A threonine in an exposed loop, with the starting nanobody's CDR2 and CDR3 gathered around it, marks this site on a DUF3876 domain-containing protein from Muribaculaceae. Every structure and binding effect described here is computed, not measured.

Target: MNQISKRVSPPRTYRKPEDLKKINYNREAEFVFKDGSTVYGYCDGKVSGELFYIEDTVHCGTYLIRQLERWRYL

Starting nanobody: QVQLVESGGGLVQAGGSLRLSCAASGRTDSLSAMGWFRQAPGKERESVAAILLRRGATHYADSVKGRFTISRDNSKNTVYLQMNSLKPEDTAVYYCAARLRSPVPSRGKYDYWGQGTQVTVSS

Computed backbone of the complex, before any changes:
Amino acid sequence: MNQISKRVSPPRTYRKPEDLKKINYNREAEFVFKDGSTVYGYCDGKVSGELFYIEDTVHCGTYLIRQLERWRYL
Amino acid sequence: QVQLVESGGGLVQAGGSLRLSCAASGRTDSLSAMGWFRQAPGKERESVAAILLRRGATHYADSVKGRFTISRDNSKNTVYLQMNSLKPEDTAVYYCAARLRSPVPSRGKYDYWGQGTQVTVSS
């Protein structure tokens, strides 16, 4: 029988910052930063001048990609 | 630099419907989100519904899910709140709010607010 791939659906597996460009904007995600902080929201994966944008309908912010430790879909 | 004007509030019987509109003018190309908030007397203002203008993702308070729908026109300058199956507890002043899109770090607060429109739901 076929083995389940390492990327299981629903994908709760943490992903590397380099994979951010593949994020689906329509799915809420968790972003964990190197300082231990966590941000939740939607991201389109575009990086401009080392900055990327996370937003939800309540909050938004711009973050440095080099400060991102890992991320995952919720 | 952005002005928001609400309309469509009023008095309605329980079970009825209302449609609120919010027209944004000024430098609206800088907006990332628009939404509806409400405040009943003696209560804190609460988020009702919001929409991300670029991607169309929406969010609703649990108390209104399935009854209220936020939408926007093609220009993204006007958002609507369709309120169905209204209950007396929906009685409040409803505020339209808008948030700036920023290419630099920002606090992510809603930056512009309308003056509010009264919605009263009688039993």

Numbering is sequential along each chain, not by an antibody scheme. Changes are always in the nanobody, and each trial is compared with the working design, the best so far.

What does R99L/V104A do? In CDR3, R99 forms a salt bridge with target E55 and hydrogen-bonds to the backbone of target D56 and H59, while V104 grazes target T62.

Prediction: The pair is harmful, and no reliable pose emerges. Leucine can make none of arginine's polar side-chain bonds, a likely cause.

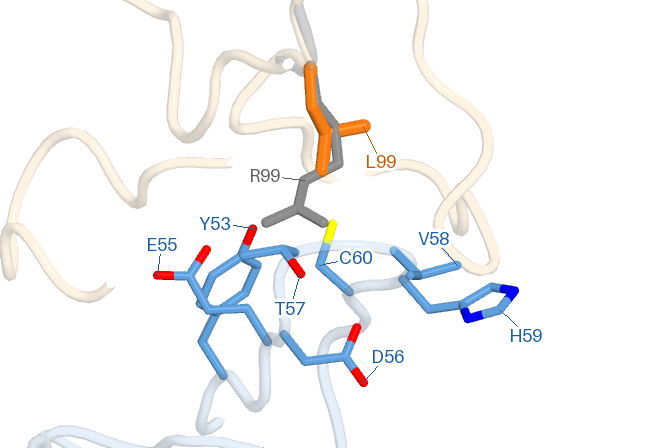
R99L overlaid on the earlier pose near target E55, D56 and H59, with the old side chain gray, the new orange and target residues blue. Dashes in these pictures mark polar contacts in a single prediction; the text follows the consensus of the predictions, so the two can differ.

How does L52Q/R99S fare? L52 in CDR2 lies against target Y42, E55, D56 and T57, and R99 bonds to the same loop.

Prediction: This is harmful, leaving the placement uncertain. Glutamine probably packs less well than leucine, and serine lacks arginine's reach and charge.

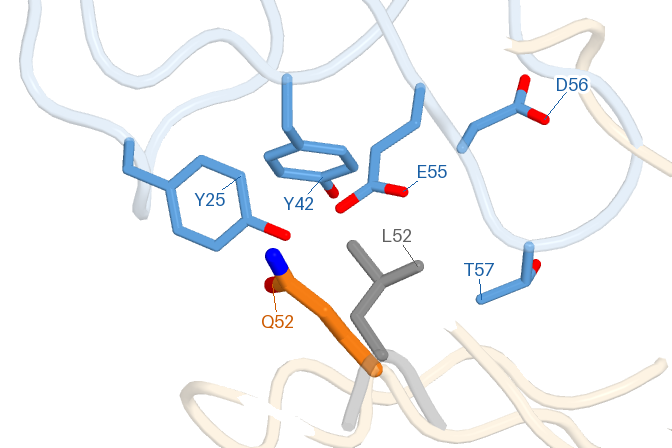
L52Q overlaid on the earlier pose, by target Y42 and T57.

What about L52I/H59R? Both old CDR2 residues rest on target T57.

Prediction: The changes are harmful, with no dependable pose. Leucine's exact shape may matter, though the new arginine could equally be responsible.

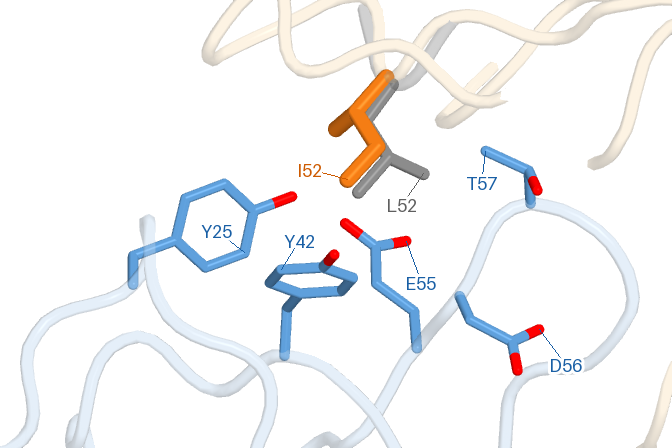
L52I overlaid on the earlier pose, by target Y42 and T57.

What follows from R55I/S102V? R55 in CDR2 leans on target Y25, and S102 in CDR3 brushes target Y53 and T62.

Prediction: The pair is helpful and enters the working design. I55 packs against target Y42, while V102 stays peripheral. Nanobody R101 gains a salt bridge to target D44, and nanobody R54 a hydrogen bond to the target Y25 backbone. A nonpolar side chain plausibly suits the tyrosine ring.

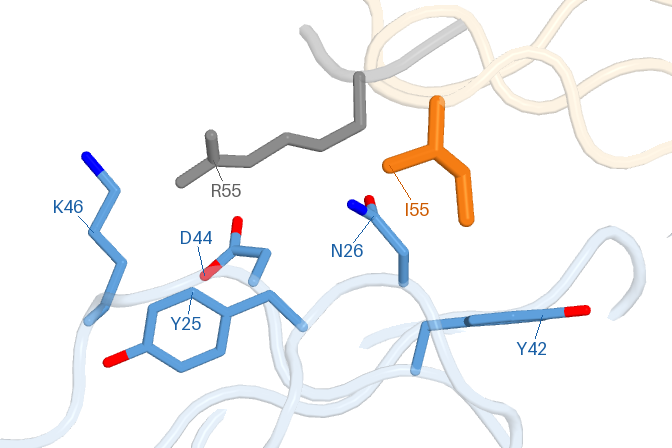
R55I beside target Y25 and Y42.

How does R101N/S106F compare? R101 pairs with target D44 and lies on target Y53, while S106 bonds backbone to backbone with target C60.

Prediction: The effect is harmful. N101 only skims target Y53, and F106 loses the backbone bond. Nanobody P103 and P105 also lose contacts, suggesting that CDR3 sits less snugly.

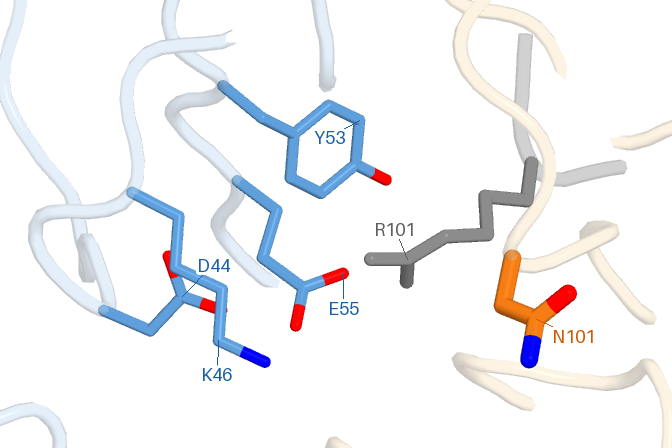
R101N near target D44 and Y53.

What happens with S32M/Y110R? S32 in CDR1 grazes target Y53 and E55, and Y110 in CDR3 hydrogen-bonds to the target T57 backbone.

Prediction: This is very harmful, and the pose becomes unreliable. Methionine may crowd the interface, and arginine may fail to reproduce tyrosine's bond.

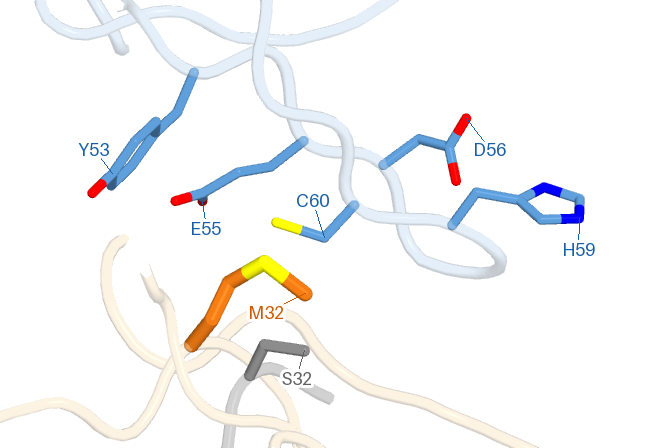
S32M near target Y53 and E55.

What comes of R54G/L100V? R54 in CDR2 bonds to the backbone of target Y25 and C43, and L100 in CDR3 lightly touches target C60.

Prediction: The pair is harmless but no better, so it is not kept. G54 makes no lasting contact, and V100 stays marginal. Nanobody I55 now reaches target Y25, perhaps compensating for an arginine that appears dispensable.

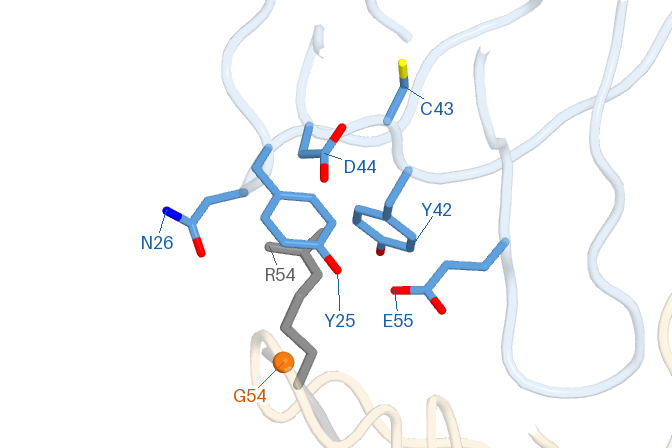
R54G near target Y25, C43 and D44.

And V102G/S106N? V102 brushes target Y53 and C60, and S106 has its backbone bond to target C60.

Prediction: These changes are harmful, yielding no trustworthy pose. Glycine could loosen CDR3, and asparagine may fit poorly in serine's place.

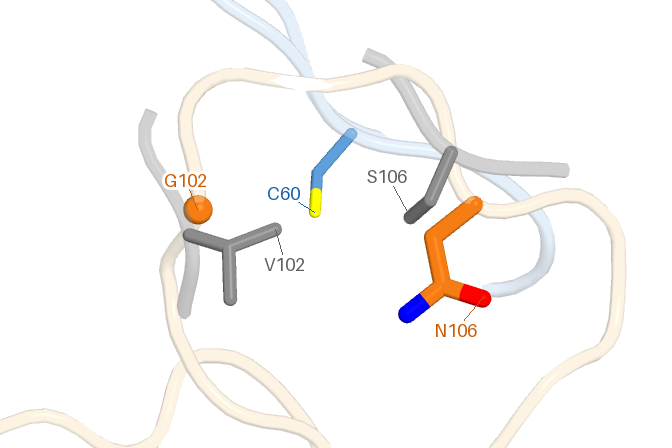
V102G/S106N beside target C60.

What does S32F/V104G bring? S32 sits at the edge of target Y53 and E55, and V104 at the edge of target C60 and G61.

Prediction: The result is strongly harmful, with no settled placement. Such light contacts explain little, but crowding at 32 or a floppier CDR3 could contribute.

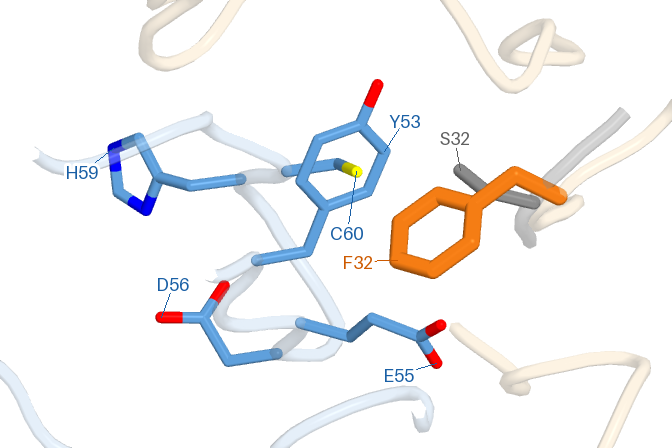
S32F near target Y53 and E55.

How is P105M/Y110H received? P105 in CDR3 rests on target G61, and Y110 bonds to the target T57 backbone.

Prediction: It is very harmful, and the model cannot place the nanobody reliably. Proline may brace the loop, and histidine is probably too short to replace tyrosine.

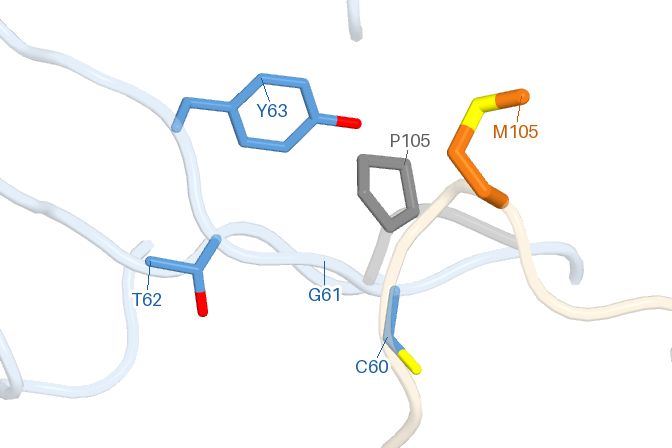
P105M overlaid on the earlier pose, by target G61.

What is the effect of R107I/K109E? In CDR3, R107 lies against target H59, and K109 skims target V58.

Prediction: Together they are helpful, and both join the working design. I107 packs on target H59 and Y63, E109 meets target H59, and nanobody R99 adds a bond to the target V58 backbone. Better packing on these rings may explain the gain, as may the reduced positive charge.

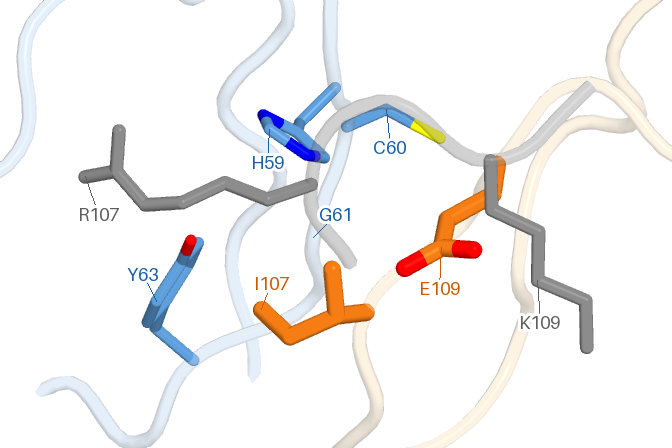
R107I/K109E near target H59 and Y63, with the old nanobody overlaid on the new pose.

Where does P103R/Y110R lead? P103 in CDR3 only grazes target T62, while Y110 bonds to the target T57 backbone.

Prediction: The pair is severely harmful, with no credible pose. Every replacement of Y110 has accompanied a large drop, which implicates the tyrosine without isolating it.

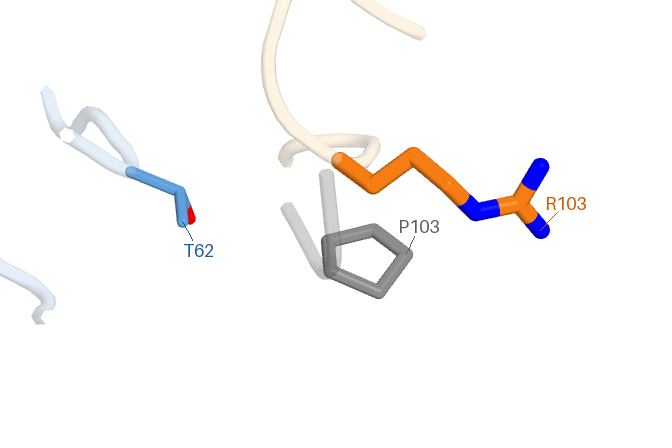
P103R overlaid on the earlier pose, by target T62.

How about R99K/S106Y? R99 pairs with target E55 and bonds to the backbone of target D56, V58 and H59. The S106 backbone now bonds to target T62.

Prediction: This proves very harmful, and the pose is uncertain. Lysine keeps the charge but lacks arginine's spread of hydrogen-bond donors. Tyrosine may also be too bulky at 106.

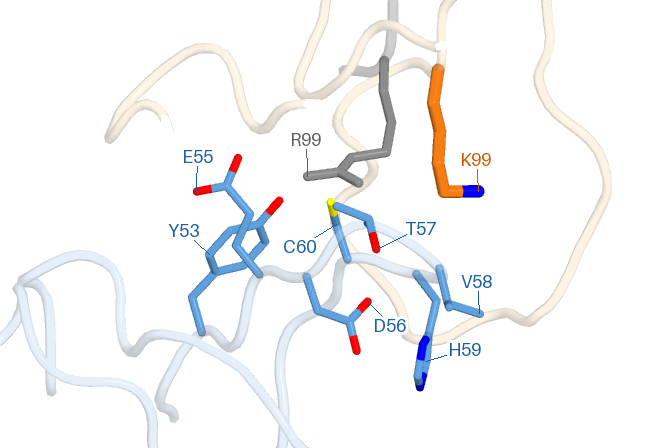
R99K near target E55, D56, V58 and H59.

What does R54N/V104I change? R54 now forms a salt bridge with target D44, and V104 brushes target T62.

Prediction: The pair is very helpful and is carried forward. N54 packs on target Y25, and I104 remains a glancing contact. Nanobody R101 still pairs with target D44, so a second arginine may be redundant, but the contacts do not explain so large a gain.

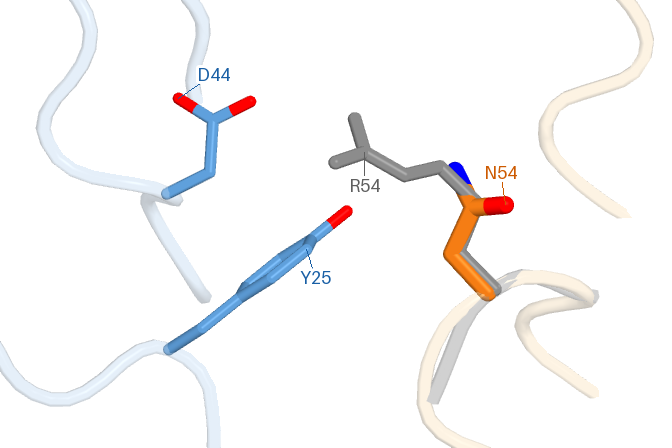
R54N beside target Y25 and D44.

What happens under L52Y/G108Q? L52 nestles between target Y42 and the T57 loop, and G108 in CDR3 bonds backbone to backbone with target C60.

Prediction: The outcome is strongly harmful, without a dependable pose. Both changes add bulk where the chains approach closely, so crowding is plausible.

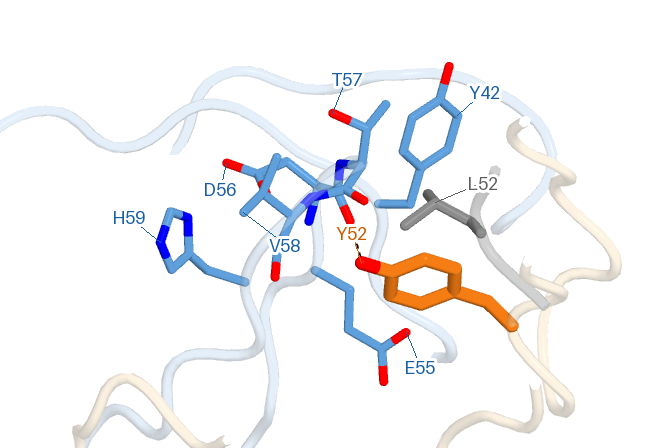
L52Y near target Y42 and T57.

How does S32R/R101K perform? S32 skims target Y53, E55 and C60, while R101 pairs with target D44 and lies on target Y53.

Prediction: It is very harmful. R32 gains a hydrogen bond to target Y25 and a salt bridge with target E55, but K101 loses both of arginine's contacts. Nanobody Y110 also stops packing on target T57 and V58. The new bonds apparently cannot offset these losses.

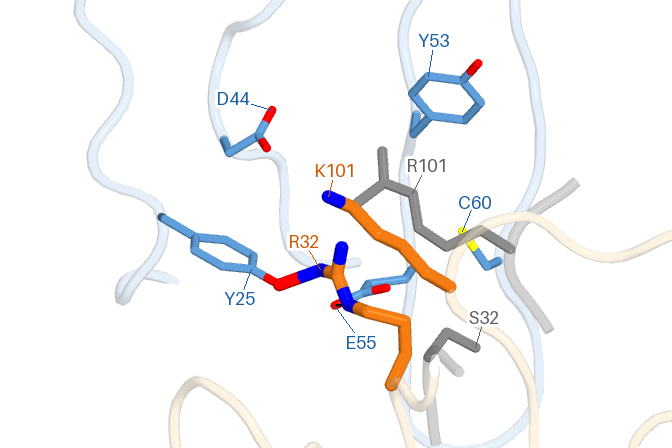
S32R/R101K among target Y25, D44, Y53 and E55.

What results from N54L/R101Q? N54 rests on target Y25, and R101 engages target D44 and Y53.

Prediction: These changes are severely harmful. L54 scarcely reaches target Y25, and Q101 has no salt bridge. That bridge disappears with every replacement of R101, making its loss a likely contributor.

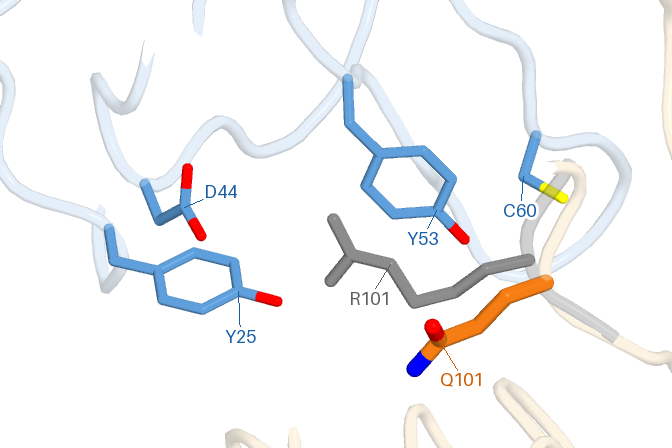
R101Q near target D44 and Y53.

Which design is best overall? It carries R54N/R55I/S102V/V104I/R107I/K109E and is predicted to bind far better than the starting nanobody, with moderate confidence in its modelled interface.

Final nanobody: QVQLVESGGGLVQAGGSLRLSCAASGRTDSLSAMGWFRQAPGKERESVAAILLNIGATHYADSVKGRFTISRDNSKNTVYLQMNSLKPEDTAVYYCAARLRVPIPSIGEYDYWGQGTQVTVSS

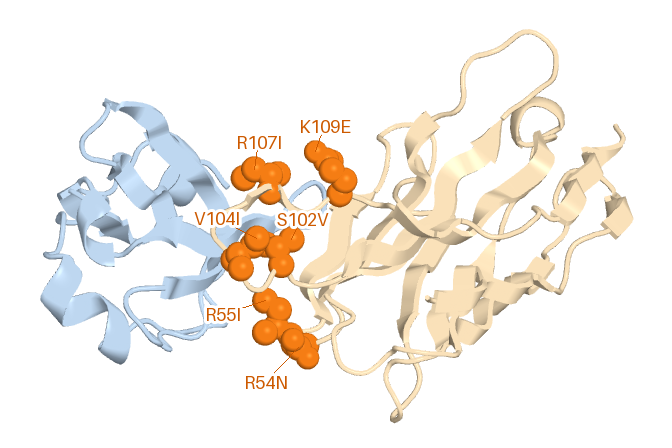
The final complex, with the target pale blue, the nanobody pale orange and the changed side chains as orange spheres.

What does this target want from a binder? Changes came in pairs, so single-position preferences are inferences. Around the target's T57 loop, the predictions favor keeping nanobody L52 for packing, and R99 and Y110 for hydrogen bonds to the backbone. They favor R101 against target D44 and Y53, and small S106 and G108 for backbone pairing with target T62 and C60.

On the aromatic flanks, they favor nanobody N54 and I55 by target Y25 and Y42, and I107, with E109 nearby, at target H59 and Y63. Branched nonpolar residues appear to suit 102 and 104. They disfavor bulk at 32, 106 and 108, glycine at 102 or 104, loss of the CDR3 prolines, and replacement of R99 or R101, even by lysine.